# Designing a minibinder against a Eubacteriales DUF721 protein

A surface made of both strands and helices poses a mixed chemical problem. Backbone groups need hydrogen-bond partners, nonpolar side chains favor being covered, and charged ones are costly to take out of water. The site on this target, a DUF721 domain-containing protein from Eubacteriales, presented all three close together.

Target sequence: MKKALAKIQKTEINTYIDEFVKARQKYFTVGQEWLEAKVTDEKIYVQIDRKQLEEELDDMIKISLQFGRVLPLEMKIQVRKVAGGAEISYMDNGAGSWRCGRIYAPEKAGRAASPEKRWGVQIA

Starting minibinder, 89 residues: SKITLFLTQYRKDGETRFRVTLEEEFDDGSKPLSKIQNLTLDQAYTIIKAILDADEKDGAKKLFAVFEQLQKEALKNYEGAEVSQEFIN

Predicted structure:
């Protein structure tokens, strides 16, 4: 399969994250898992590939569901204003030492450097 | 010693890719580790499940040998898969 070209679109990130989370609430069982958004009141306009961000966040949720192994599983996506854009943090309360993922969304078009997101579990 | 299994998500050539790392940390600070990378999520999940199943079945003693076999299988079965072994300290 050929690599997809980036489709950078101006996006108000708080609204985008809020809608992303709301659209997924119906797939969780009350008392067993939930996903919340913690957005800012200040509008933050970023230049992102919405499909890429959606896929990255969905991958993080899938990882939490497969490896979280805690009852209830709590997942949170937090938006923060940072210099030059927004930071999107994904966290869960899963068992083990899974670390949260962070995504930087720049306000200006350019090479968006998404840092590597790493999860770990100590086996022994 | 401690043995840790890591999953890393990163971008490569406009695509989301995954790396699975098995790391052992000894009391002297040395950290041998083995990696399989350039994977899809489903491929990485399959590898992670295999390691967790092996730990449940046979315990931690054989995990690096099992991981070495998984590296060989990934090179054979997963297009573009890359493997490596490293020693830190």
């Amino acid at each position: 399969m050929k690599k997809a070209l980036a489709k950078i679109q101006k996006t108000e990130i708080n609204t985008y994250i809020d809608e992303f989370v709301k659209a997924r609430q119906k797939y969780f069982t009350v008392g067993q898992e939930w996903l919340e958004a913690k957005v800012t009141d200040e509008k933050i306009y970023v230049q992102i590939d919405r499909k890429q961000l959606e896929e990255e966040l969905d991958d993080m949720i899938k990882i939490s569901l497969q490896f979280g192994r805690v009852l209830p599983l709590e997942m949170k996506i937090q938006v923060r204003k940072v210099a030059g854009g927004a930071e999107i943090s994904y966290m869960d309360n899963g068992a083990g030492s899974w670390r949260c993922g962070r995504i930087y969304a720049p306000e200006k078009a350019g090479r968006a450097a998404s840092p590597e997101k790493r999860w770990g579990v100590q086996i022994a | 010693s401690k043995i840790t299994l890591f999953l890393t998500q990163y971008r490569k050539d406009g695509e989301t890719r995954f790396r699975v790392t098995l790391e052992e940390e000894f009391d002297d600070g040395s950290k041998p580790l083995s990696k399989i990378q350039n994977l899809t999520l489903d491929q990485a999940y399959t590898i992670i499940k295999a390691i967790l199943d092996a730990d449940e079945k046979d315990g931690a003693k054989k995990l690096f040998a099992v991981f070495e076999q998984l590296q060989k299988e990934a090179l054979k079965n997963y297009e573009g898969a890359e493997v490596s072994q490293e020693f830190i300290n």

All structures and effects on binding were computed with a model rather than measured. Each design was made from, and compared with, the best one so far, called the parent.

## The first strand and first helix

The I3F swap, in the binder's first strand, was predicted to be neutral and was not kept. The model could not place the binder reliably with either residue, so there were no contacts to compare.

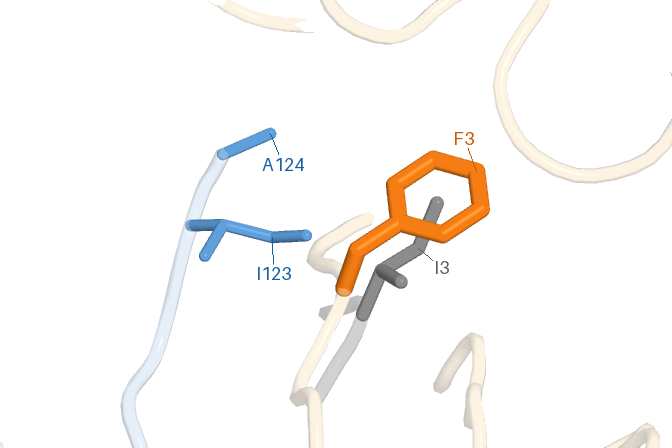
The I3F swap near target Ile123 and Ala124, with the old side chain in gray, the new one in orange and target residues in blue. Here and below, any dashes link polar atoms that lie close in one sampled model; some don't hold up in repeat predictions, and the text doesn't count them.

Y45F, in the first helix, was predicted to be advantageous, and this design became the parent. The binder now took a defined position, with Phe45 against target Lys62, Ile63 and Gln66. Phenylalanine is tyrosine without its hydroxyl, so the swap may have removed the cost of burying a polar group against the target helix.

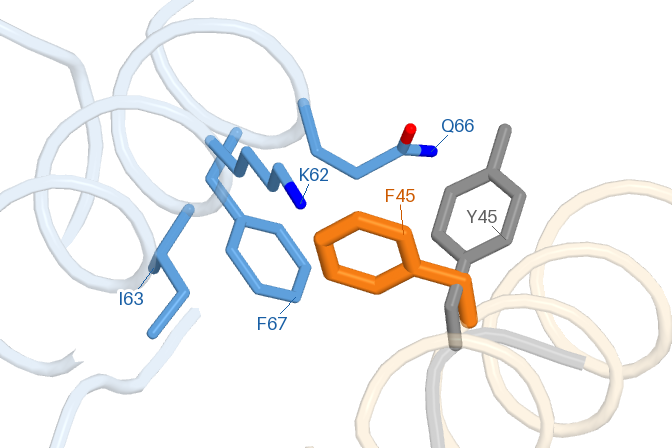
The Y45F swap beside target Lys62, Ile63, Gln66 and Phe67.

## The binder's sheet and the neighboring helix face

In the first strand, Y10R was predicted to be damaging. Tyr10 had rested against target Glu116, whereas arginine hardly reached it despite the opposite charge. Elsewhere, binder Arg11 lost its salt bridge to target Glu56, while binder Asp13 and Leu52 gained packing on target Lys3 and Phe67, respectively.

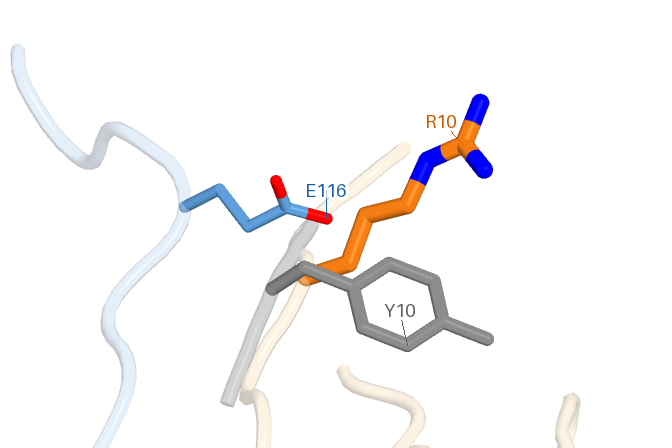
The Y10R swap beside target Glu116.

The second-strand swap F18Q was predicted to be severely damaging. Phe18 had lain against target Asp59, and with glutamine the binder had no dependable placement. A flexible, polar amide probably could not reproduce the ring's packing.

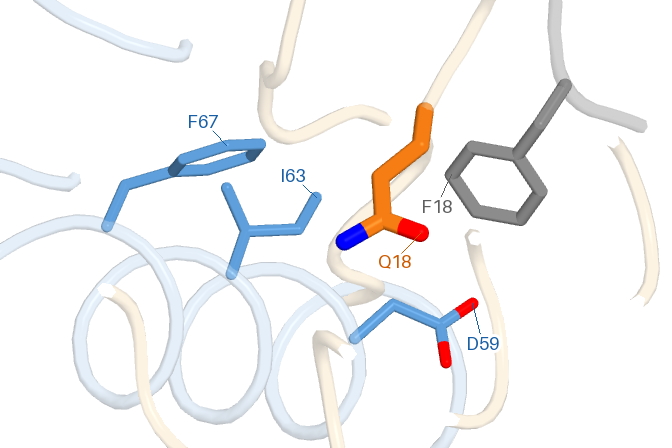
The F18Q design laid onto the parent's pose, with target Asp59, Ile63 and Phe67.

Y10H was predicted to be damaging. Where Tyr10 had packed against target Glu116, histidine left the whole arrangement uncertain. Together with Y10R, this suggested that tyrosine's larger ring suited the position better than a smaller ring or a positive charge.

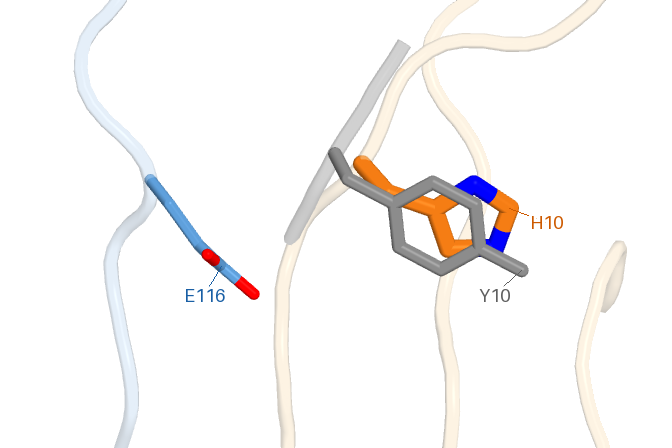
The Y10H swap beside target Glu116.

A design combining F6W, Q9L, L41P and F45E was predicted to be strongly damaging. In the parent's first strand, Phe6 had covered target Arg118 and Gly120, and Gln9 had formed a backbone hydrogen bond with target Lys117. Binder Leu41 and Phe45 had both contacted target Lys62 and Ile63. No reliable complex remained. Proline can disrupt a helix and glutamate resists burial, but the loss could not be assigned to any one swap.

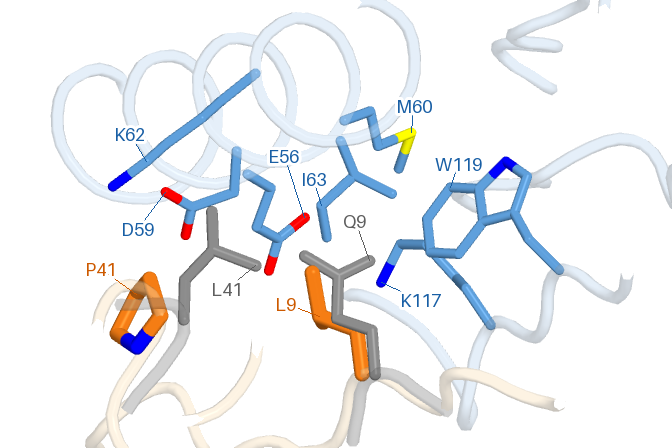
The Q9L and L41P swaps among target Glu56, Asp59, Met60, Lys62, Ile63, Lys117 and Trp119.

For F18V, the predicted effect was severely damaging. Valine generally suits strands, yet replacing the ring that had met target Asp59 left the binder without a settled position. Nonpolar character alone was apparently insufficient here.

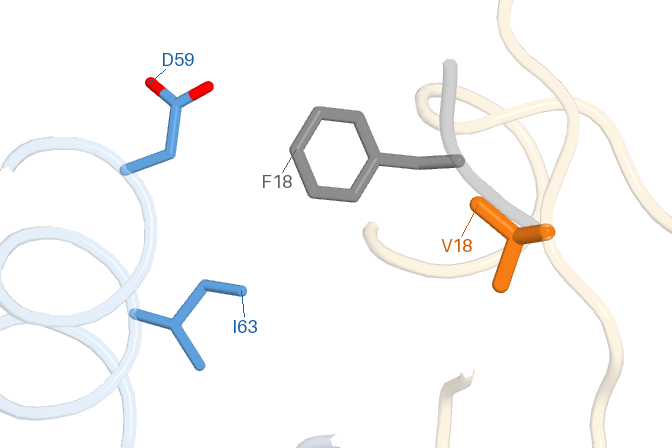
The F18V swap near target Asp59 and Ile63.

L41E, in the first helix, was predicted to be highly damaging. Leu41 had fitted against target Asp59, Lys62 and Ile63, and the glutamate design could not be placed with confidence. A carboxylate there would plausibly be repelled by the aspartate and poorly hydrated beside the isoleucine.

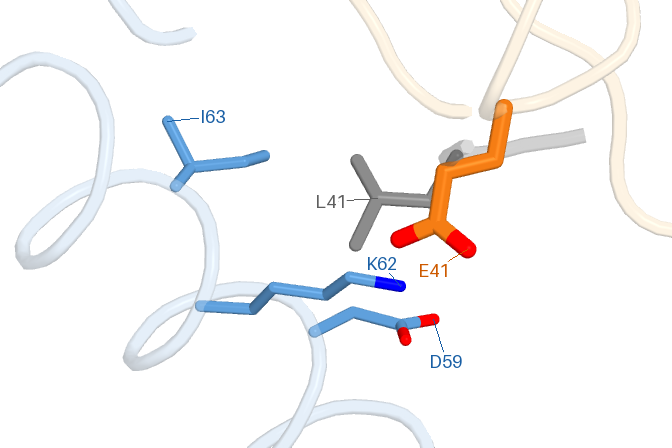
The L41E swap beside target Asp59, Lys62 and Ile63.

## Around the target's terminal strand

Farther along the first helix, L52F was predicted to be tolerated. Leu52 had only grazed target Arg69 and Ile123, while phenylalanine packed against target Phe67 and Val121. Binder Ile3, however, lost its packing on target Ile123. Gain and loss may have cancelled, and the parent kept leucine.

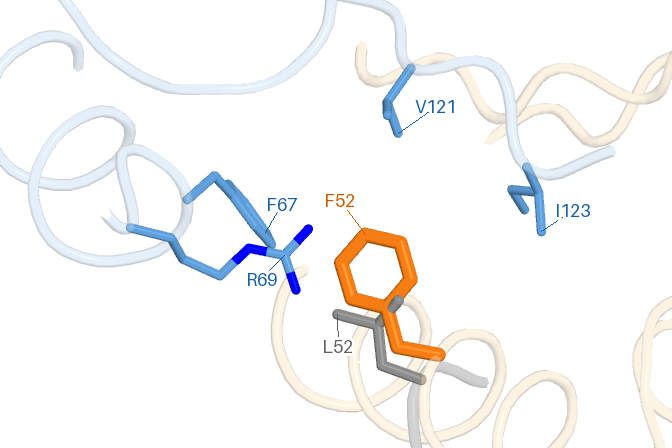
The L52F swap among target Phe67, Arg69, Val121 and Ile123.

The first-strand swap F6M was predicted to be damaging. Phe6 had lain over target Arg118 and Gly120, but methionine made only glancing contact with target Trp119 and Gly120. Glycine leaves an open patch on a strand, which a flat ring probably covered better than a thin, flexible chain.

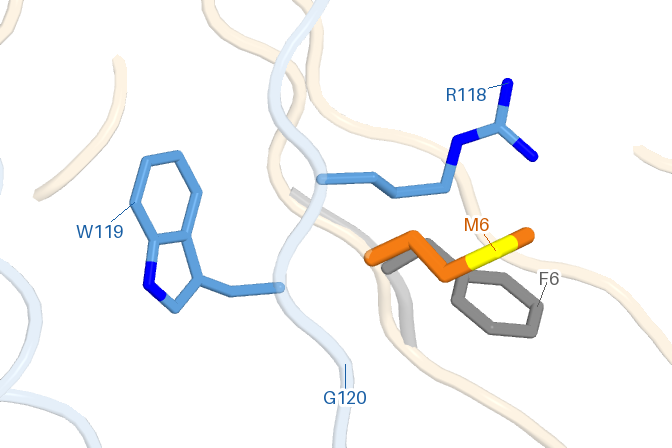
The F6M swap beside target Arg118, Trp119 and Gly120.

Made together, S1W, I3W, L5T and L41W were predicted to be severely damaging. Binder Ser1 had only brushed target Ala124, but Ile3 had formed backbone hydrogen bonds with target Ile123 and Ala124, as had Leu5 with target Val121. Both side chains had also packed on target Ile123, while Leu41 met the target helix. The new design had no trustworthy placement. Crowding by tryptophan or lost nonpolar packing could have been responsible, although no swap was isolated.

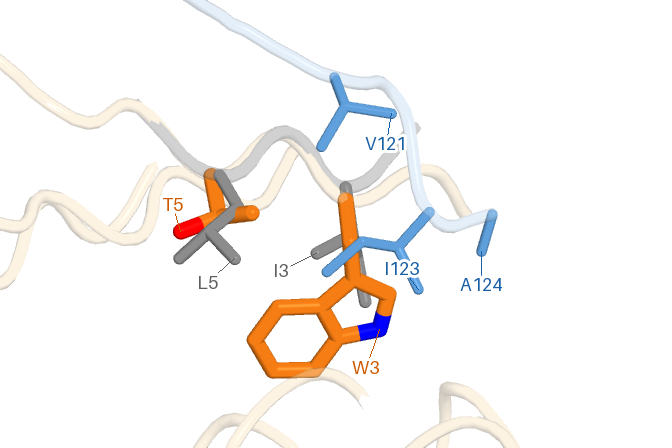
The I3W and L5T swaps, with the design laid onto the parent's pose near target Val121, Ile123 and Ala124.

Back in the second strand, F18L was predicted to be damaging. Unlike Phe18 on target Asp59, leucine held no steady contact, and the binder shifted. Its Thr4 gained packing on target Gly120 and Val121, and its Glu23 a salt bridge to target Arg118. Meanwhile, binder Leu7, Tyr10 and Arg11 lost their packing on target Ile63, Glu116 and Gln52, respectively. Leucine cost less than valine or glutamine, consistent with a need for nonpolar bulk. The parent still carried only Y45F.

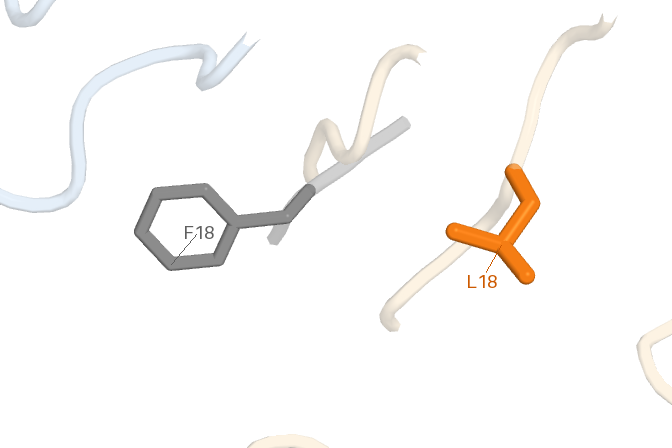
The F18L swap, with the parent laid onto the new pose.

## Along the target helix

The combination of Q9R, D13W, D55V and N89Q was predicted to be strongly advantageous, and all four swaps passed into the new parent. Arg9 kept the backbone hydrogen bond that Gln9 had made to target Lys117 and added salt bridges to target Glu55, Glu56 and Asp59. In a binder loop, Trp13 reached target Met1, where Asp13 had lacked a steady partner. Binder Val55 touched target Ile123 more lightly than Asp55 had, and position 89 made no lasting contact either way.

Nearby, binder Arg11 moved its salt bridge from target Glu56 to Glu55, which also gained a hydrogen bond from binder Thr16. Binder Leu52 gained packing on target Phe67. Arginine was a natural match for the acidic patch, but no single swap could be credited.

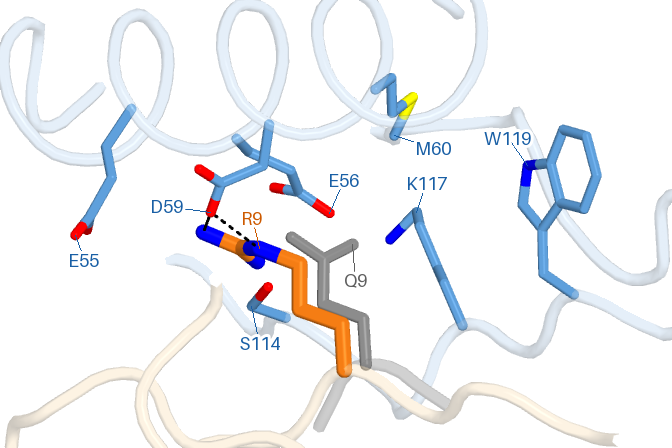
The Q9R swap among target Glu55, Glu56, Asp59, Met60, Ser114, Lys117 and Trp119.

On this parent, R9M was predicted to be tolerated, and arginine was retained. Methionine gave up the salt bridges but kept the backbone bond and packed against target Glu56, Met60 and Lys117. Binder Arg11 switched back to target Glu56 and hydrogen-bonded to target Gln52, while binder Thr16 lost its bond to target Glu55. The charge at position 9 therefore seemed dispensable, perhaps because packing by a long side chain could replace it.

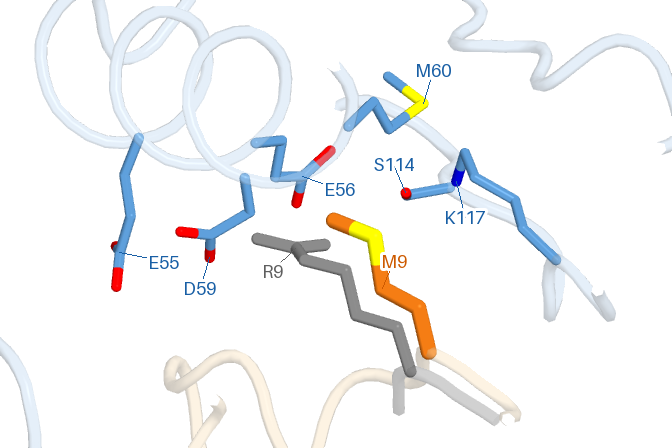
The R9M swap among target Glu55, Glu56, Asp59, Met60, Ser114 and Lys117.

In the first helix, F45R was predicted to be severely damaging. Phe45 had been nestled among target Lys62, Ile63, Gln66 and Phe67, and with arginine the model found no convincing complex. A positive charge probably suited neither the nonpolar residues nor the lysine.

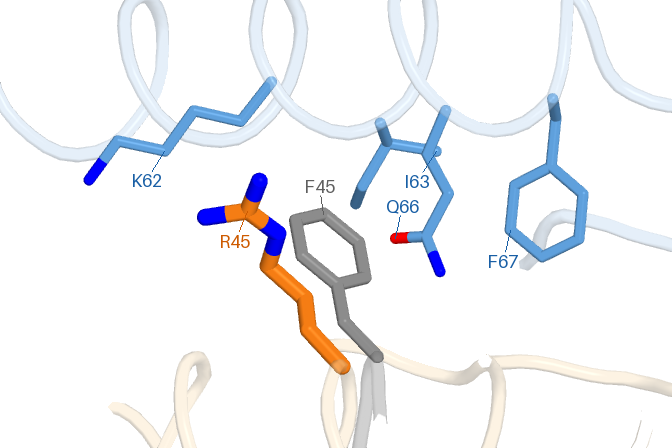
The F45R swap beside target Lys62, Ile63, Gln66 and Phe67.

F45D introduced the opposite charge and was predicted to be strongly damaging. The ring's packing on the target helix again gave way to an uncertain placement, even though aspartate could in principle pair with target Lys62. Taken with tyrosine and arginine, this pointed to a preference for a wholly nonpolar side chain.

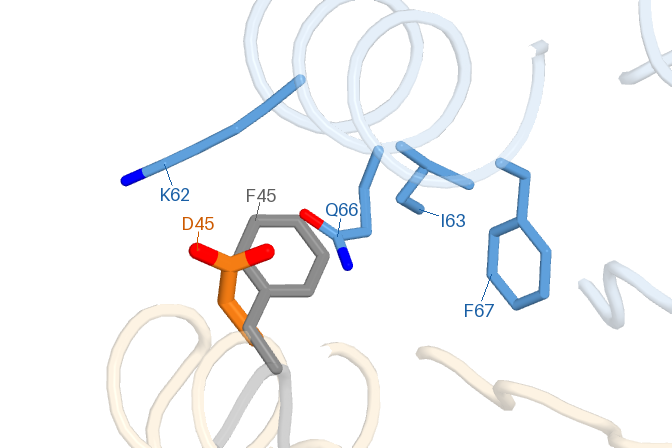
The F45D swap beside target Lys62, Ile63, Gln66 and Phe67.

## A binder loop and the paired strands

The loop swap D28S was predicted to be strongly advantageous and was kept. Neither Asp28 nor Ser28 had a steady contact with the target. Elsewhere, binder Thr4 gained packing on target Gly120, Val121 and Gln122, while binder Ile3 lost its packing on target Ile123. The loop may have influenced how the first strand sat, but the contacts did not explain so large a gain.

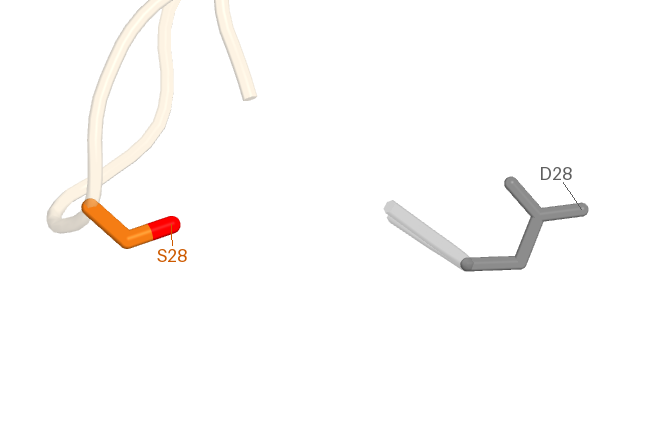
The D28S swap, with the parent laid onto the new pose.

## The whole interface

The best design overall carried Q9R, D13W, D28S, Y45F, D55V and N89Q, and its predicted binding was far better than that of the start.

Final sequence: SKITLFLTRYRKWGETRFRVTLEEEFDSGSKPLSKIQNLTLDQAFTIIKAILDAVEKDGAKKLFAVFEQLQKEALKNYEGAEVSQEFIQ

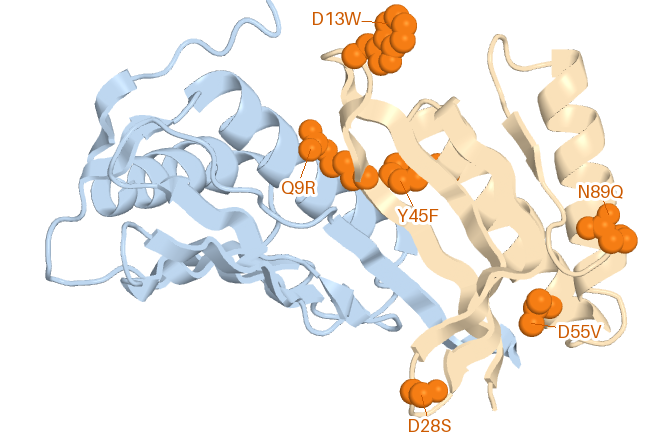
The final complex, with the target in pale blue, the binder in pale orange and side chains that differ from the start as orange spheres.

The predictions favored a binder whose first strand paired with the target's terminal strand. The backbones of binder Ile3, Leu5, Leu7 and Arg9 hydrogen-bonded along the stretch from target Lys117 to Ala124. Aromatic rings were preferred at binder position 6, with phenylalanine over target Arg118 and Gly120, and at position 10, with tyrosine against target Glu116. Binder Arg19, Glu23 and Glu25 added salt bridges to target Glu116, Arg118 and Arg99, respectively, although no swap tested them.

Against the target helix, the predictions favored large nonpolar side chains: binder Phe18 by target Asp59, Leu41 on target Lys62 and Ile63, and Phe45 reaching from there to target Gln66 and Phe67. There was more freedom at binder position 9, which accepted arginine or methionine, and at position 52, which accepted leucine or phenylalanine. Serine was preferred to aspartate at loop position 28.

The changes to avoid, by these predictions, were a negative charge at binder position 41, either charge or a ring hydroxyl at 45, and smaller or more flexible replacements for the rings at 6, 10 and 18.